A histidine near the end of a helix marks the binding site on this target, a nucleotidyltransferase from Acidobacteriota (possibly one domain of it). Beside that helix runs a beta strand.

Target sequence: MVELARDFDEFFSCLTAHNVEFVIVGAYALAFHGVPRFTGDIDVLIRPNRILQMGVEPVQIHVISSVSGVTWDEAWEGRKVGPWGDHELPFIGRREFIRNKRASGRLKDLADIEALGDDDPASD

Starting minibinder, 87 residues: SIKEEENLSVEEVKEVLEEAKGKGRIFLWVRRSKGKNTVVLDVPKDNGRYEPHLKVKFKDDKELDEIVDYAKKVFGKKLLIIYDYPQ

Co-folded model of the target and the binder:
Amino acid sequence: MVELARDFDEFFSCLTAHNVEFVIVGAYALAFHGVPRFTGDIDVLIRPNRILQMGVEPVQIHVISSVSGVTWDEAWEGRKVGPWGDHELPFIGRREFIRNKRASGRLKDLADIEALGDDDPASD
Amino acid sequence: SIKEEENLSVEEVKEVLEEAKGKGRIFLWVRRSKGKNTVVLDVPKDNGRYEPHLKVKFKDDKELDEIVDYAKKVFGKKLLIIYDYPQ
Repeated sequence: MVELARDFDEFFSCLTAHNVEFVIVGAYALAFHGVPRFTGDIDVLIRPNRILQMGVEPVQIHVISSVSGVTWDEAWEGRKVGPWGDHELPFIGRREFIRNKRASGRLKDLADIEALGDDDPASD
Repeated sequence: SIKEEENLSVEEVKEVLEEAKGKGRIFLWVRRSKGKNTVVLDVPKDNGRYEPHLKVKFKDDKELDEIVDYAKKVFGKKLLIIYDYPQ
């Protein structure tokens, strides 16, 4: 975990130093919204027509250019900035997260929605 | 050494990549454009800022791919690549 945290720290330091636009999605965004999940991988959404890649596998950072049900513009405009260690990083907003999971429609995605509560991060 | 040159050969670029080995995490900006493929290699300075170490252009996608593959070999997990496609 400490070594993984350092790799993530270096990755995000590079992104912010170069003003790269990105939004954290997936399990770490779920955790940001209050439903912790163990995961070894972080999912990062970037603008279409940009591919961000680390040089050697295995890499636990997954960079994607699209997610179901949410456009890049929607994810970017709805992003919520929050702490990650000493960083302030953008996470997909709660509404956009739910849209993405509903559009994907897998059983585990629907379970994530139920864990969040449909309409409010503070809801039961 | 820091170089901003437009017309290096693939072999010259590989030599510059080797010179940057061990400088920490390396940032590679790759722009694919019709006839104007550009690679910028950024290296970290002691103050945490990045500066250009290499800027090259070449017209062949095969040469671009060879340079990127070589950079992955030289820098390993210390390499961060951004592919940037123009509108």

All structures and binding outcomes here come from computation, and none has been measured.

At the start, the binder's fifth strand pairs with the target's backbone at I51, Q53 and G55, while neighboring strands face the histidine, H18. Each variant is compared with the best design so far, called the parent sequence. Edits carry forward only where stated.

## Variant 1

Problem: What happens when the binder receives F27Y, K78Q and I81D together?

Solution: Binding is predicted to weaken greatly. In the parent sequence, F27 rests on target H18, K78 forms a salt bridge with target E10, and I81 pairs with target Q53. The variant cannot be placed reliably, and no single edit can be blamed.

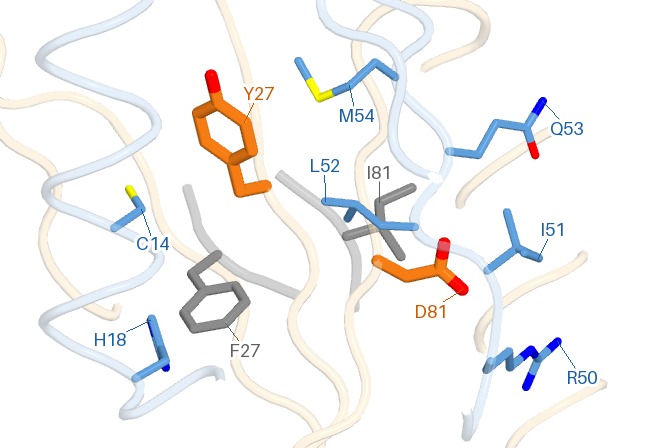
I81D and F27Y near target H18 and Q53, with old side chains gray, new ones orange and target residues blue. Each close-up shows one of several predicted models, with close polar atoms joined by dashes; the text counts only contacts that most of the models share.

## Variant 2

Problem: How does the loop edit R25L fare?

Solution: It is predicted to strengthen binding and is kept. Leucine gives up a salt bridge to target E10 but still touches E10 and C14, while binder L80 gains target L15. Nonpolar packing may matter more than charge here.

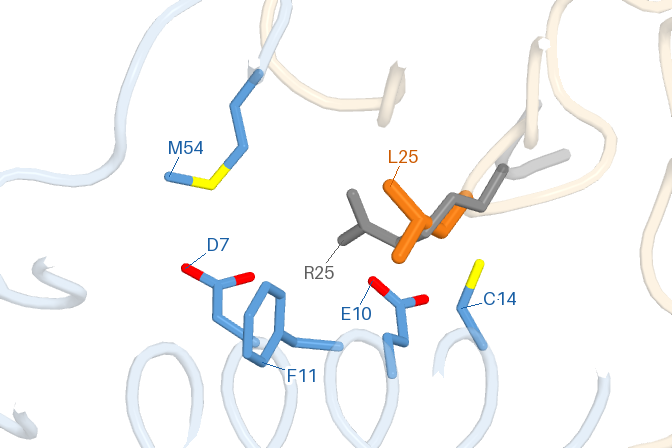
R25L beside target E10 and C14.

## Variant 3

Problem: What does Y50K do in the binder's fourth strand?

Solution: The edit is predicted to be very harmful. Tyrosine covers target C14, A17 and H18, whereas lysine finds no lasting contact and the binder sits differently. A flexible, charged chain probably cannot replace the ring's broad surface.

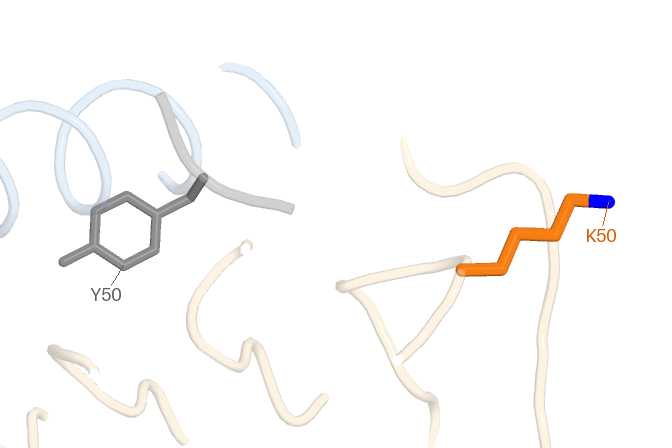
Y50K, with the old binder laid onto the new pose.

## Variant 4

Problem: What about F27Y alone, in the second strand?

Solution: It is predicted to be harmless but no real help, and is not kept. Either ring lies against target C14 and H18. Elsewhere, binder Y85 gains a backbone hydrogen bond to target N49, and binder I82 loses target V20.

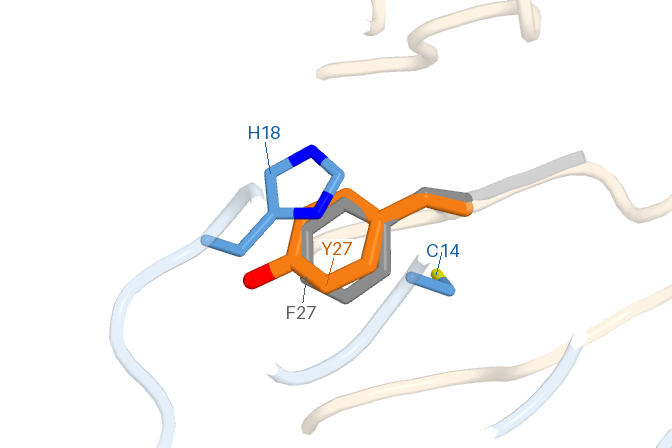
F27Y beside target C14 and H18.

## Variant 5

Problem: How does binding respond to the loop edit K78V?

Solution: A large weakening is predicted. Valine cannot form lysine's salt bridge to target E10, and the binder's placement becomes uncertain. That charge pair may help anchor the complex.

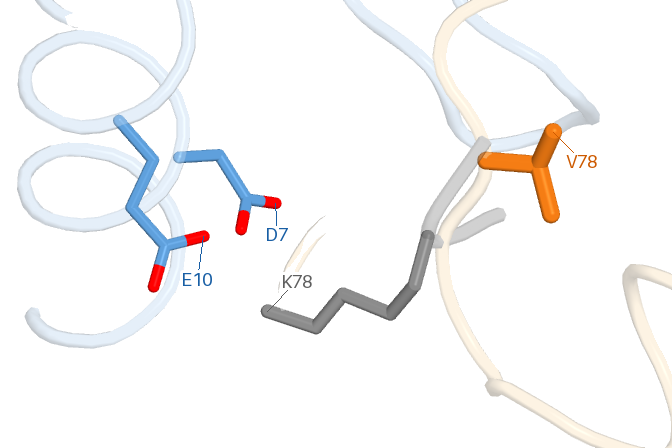
K78V near target D7 and E10.

## Variant 6

Problem: What follows from K77R, in the same loop?

Solution: The edit is predicted to be helpful and carries forward. Lysine forms a salt bridge with target E3, while arginine reaches both E3 and D7, plausibly because its charged group is broader. Binder Y85 also gains a backbone hydrogen bond to target N49.

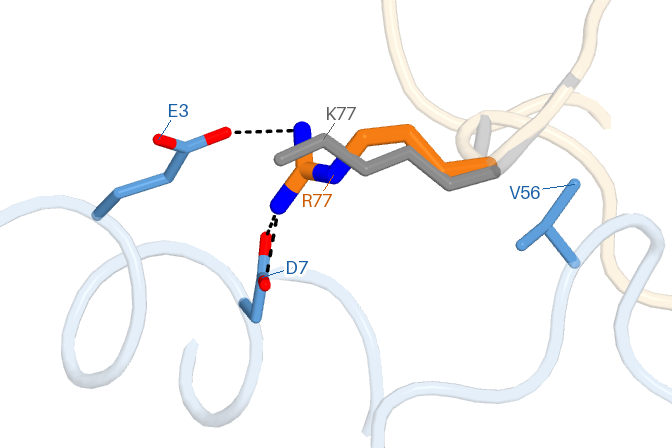
K77R near target E3 and D7.

## Variant 7

Problem: What is the effect of Y50F, which removes a hydroxyl?

Solution: It is predicted to weaken binding. Phenylalanine still covers target C14, A17 and H18, and binder L80 even gains C14. The hydroxyl seems to matter, though the contacts do not show why.

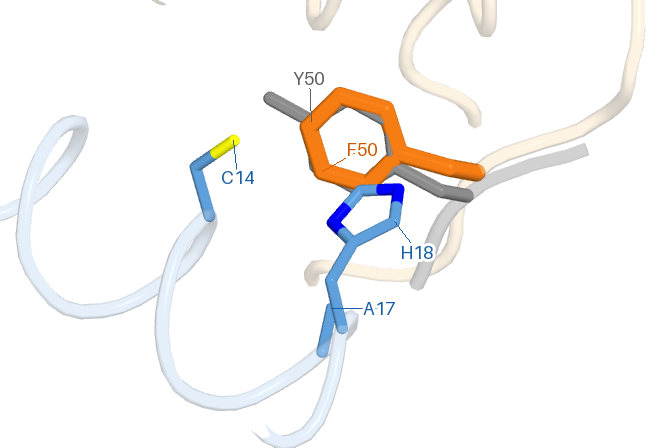
Y50F beside target C14, A17 and H18.

## Variant 8

Problem: How does D42Q, in the third strand, compare?

Solution: Weaker binding is predicted. Both side chains hydrogen-bond to target H18, so the contacts leave this unexplained. Perhaps the shorter, negatively charged aspartate suits histidine better.

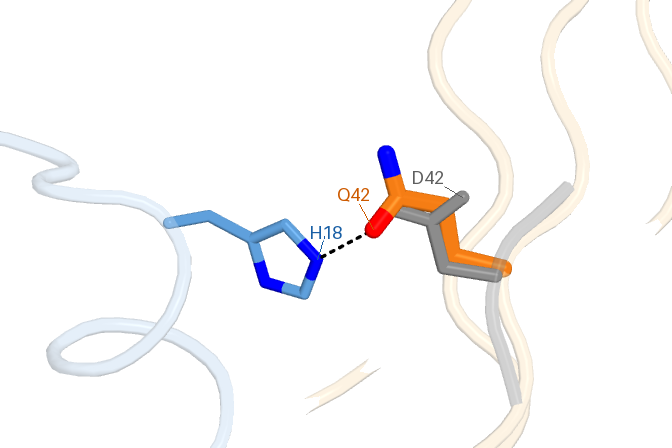
D42Q beside target H18.

## Variant 9

Problem: What does L80Q do in the fifth strand?

Solution: It is predicted to be very harmful. Leucine nestles among target F11, L15 and L52, while glutamine touches V56 in a changed pose. The hydrophobic patch probably offers a polar amide nothing to replace its bonds to water.

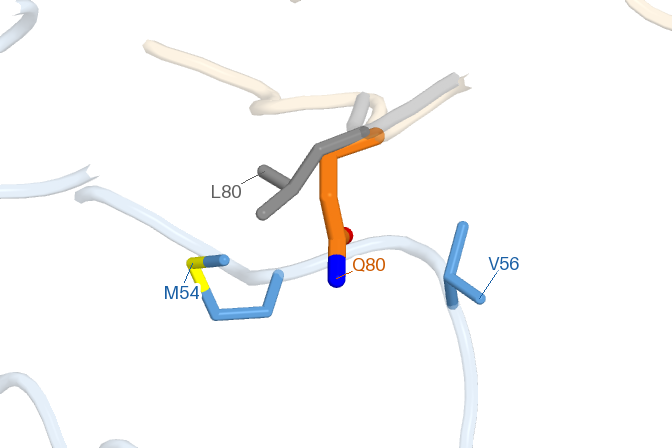
L80Q near target M54 and V56, with the old binder laid onto the new pose.

## Variant 10

Problem: Further along that strand, what comes of Y83L?

Solution: Predicted binding is about unchanged, and the parent sequence stays. Leucine, like tyrosine, touches target I51 and hydrogen-bonds to its backbone. That bond uses only main-chain atoms, which may explain the tolerance.

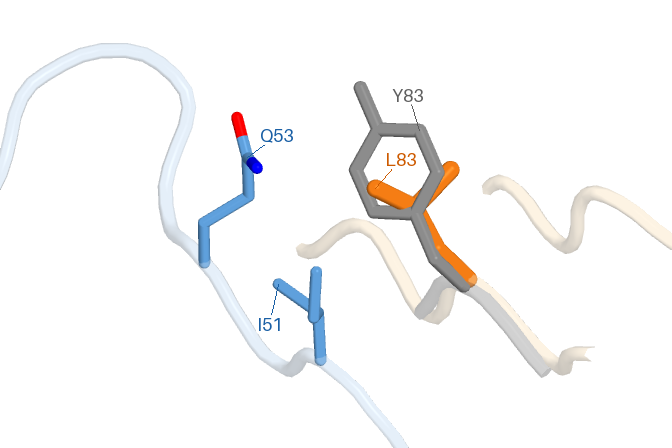
Y83L beside target I51 and Q53.

## Variant 11

Problem: How do F27Y, R77Y and I82Y fare together?

Solution: They are predicted to strengthen binding, and all are kept. Binder Y27 adds target V20 to C14 and H18, and binder Y82 adds target I51 to V20, R50 and L52. Binder Y77 loses the salt bridges to target E3 and D7 and only grazes M54 and V56. Broader packing may outweigh that loss, but this variant cannot apportion credit.

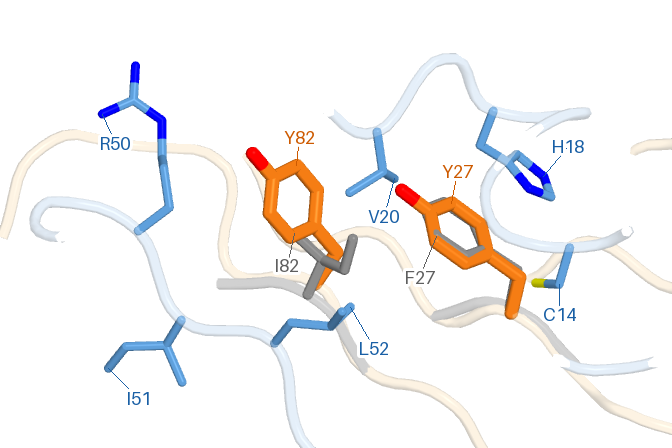
I82Y and F27Y near target H18, V20, R50 and I51.

## Variant 12

Problem: What happens with Y82L in the fifth strand?

Solution: The edit is predicted to be harmful. Leucine retains target R50 and L52 but loses V20 and I51, and binder D42, Y83 and P86 also lose some packing. The larger ring apparently spans this surface better.

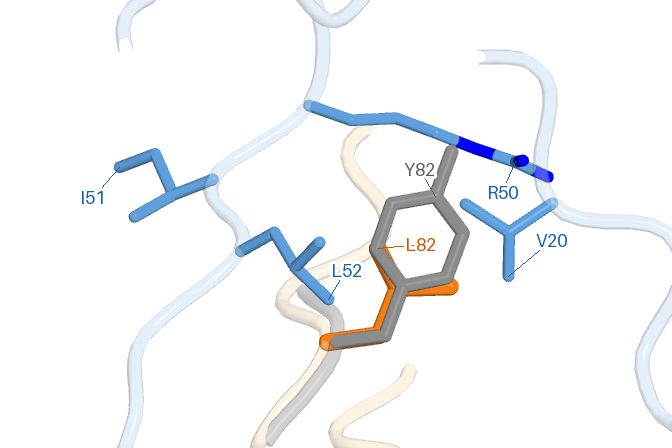
Y82L beside target V20, R50, I51 and L52.

## Variant 13

Problem: What does Y50D do opposite the target helix?

Solution: It is predicted to weaken binding sharply. Aspartate holds none of tyrosine's contacts with target C14, A17 and H18, and binder L80, P86 and Q87 lose contacts too. As with lysine, a charged group seems a poor substitute for the ring.

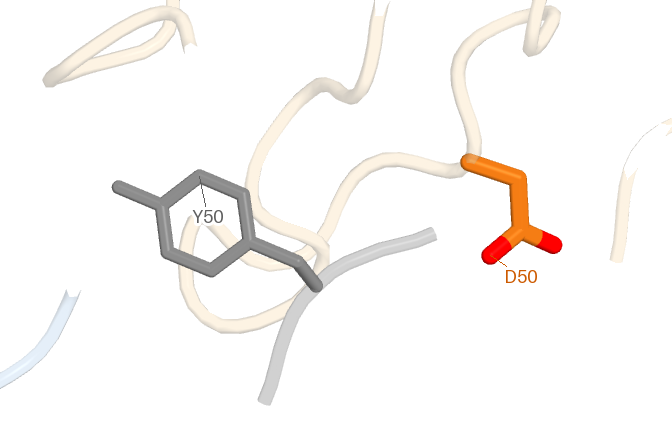
Y50D, with the old binder laid onto the new pose.

## Variant 14

Problem: How does the loop edit Y77W turn out?

Solution: Binding is predicted to weaken. Tyrosine merely brushes target M54 and V56, while tryptophan settles against D7. However, binder Q87 loses target N49, and binder D42 stops packing against target H18. These losses may outweigh the gains, which include a hydrogen bond from binder Y82 to target R50.

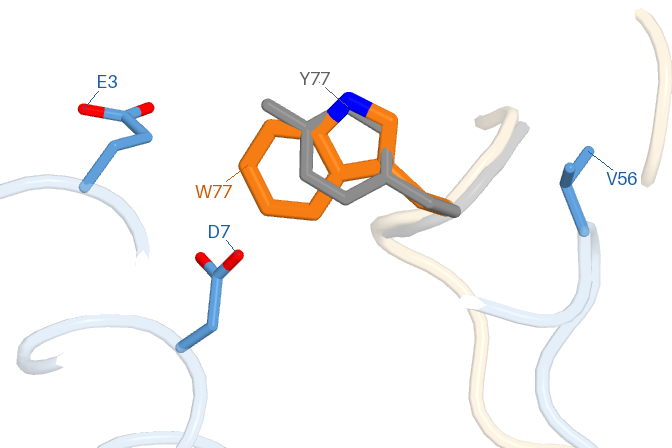
Y77W near target E3, D7 and V56.

## Variant 15

Problem: What results from combining K72E, K78H and L79V?

Solution: The set is predicted to be harmful. In the binder's second helix, E72 still contacts target Q53 and G55. Binder V79 keeps the backbone bond to G55 but loses the packing, and binder H78 loses the salt bridge to target E10. That last loss echoes K78V, though it is not isolated here.

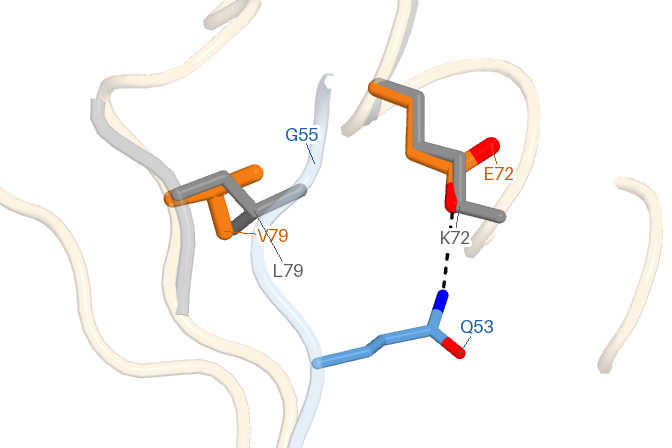
L79V and K72E beside target Q53 and G55.

## Variant 16

Problem: How does the binder respond to G48K, Y82I and Y85N?

Solution: Together they are predicted to weaken binding. Binder positions 48 and 85 only skim the target before and after. Binder I82 keeps target V20 and L52 but loses R50 and I51, and binder Q87 loses target N49. This agrees with Y82L, although the other edits may contribute.

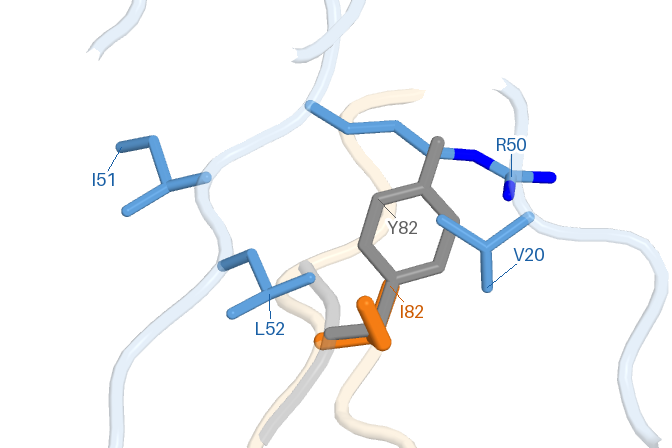
Y82I beside target V20, R50, I51 and L52.

## What the target wants

The best design is variant 11, which carries R25L, F27Y, K77Y and I82Y relative to the start. It is predicted to bind far better, with a confidently modelled interface.

Final sequence: SIKEEENLSVEEVKEVLEEAKGKGLIYLWVRRSKGKNTVVLDVPKDNGRYEPHLKVKFKDDKELDEIVDYAKKVFGYKLLIYYDYPQ

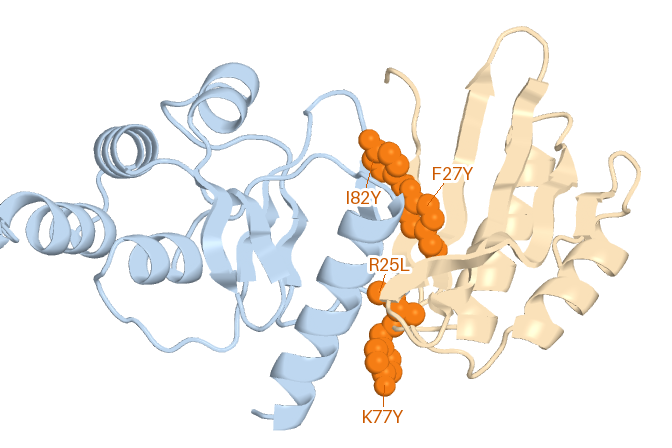
The final complex, with the target pale blue, the binder pale orange and side chains that differ from the start as orange spheres.

The predictions favor a binder strand whose positions 79, 81 and 83 pair with the backbone of target G55, Q53 and I51. On that strand, they favor leucine at 80 for the hydrophobic patch around target F11, L15 and L52, and tyrosine at 82 to span target V20 and R50 through L52. Position 83 accepts tyrosine or leucine.

Against the target helix, they favor binder Y50 over C14, A17 and H18, and binder D42 as a hydrogen-bond partner for H18. Leucine beats arginine at binder position 25, phenylalanine or tyrosine serves at 27, and lysine at 78 supplies the salt bridge to target E10.

They argue against a charge or the loss of the hydroxyl at binder position 50, glutamine at 42 or 80, a smaller aliphatic residue at 82, tryptophan at 77, and giving up the lysine at 78.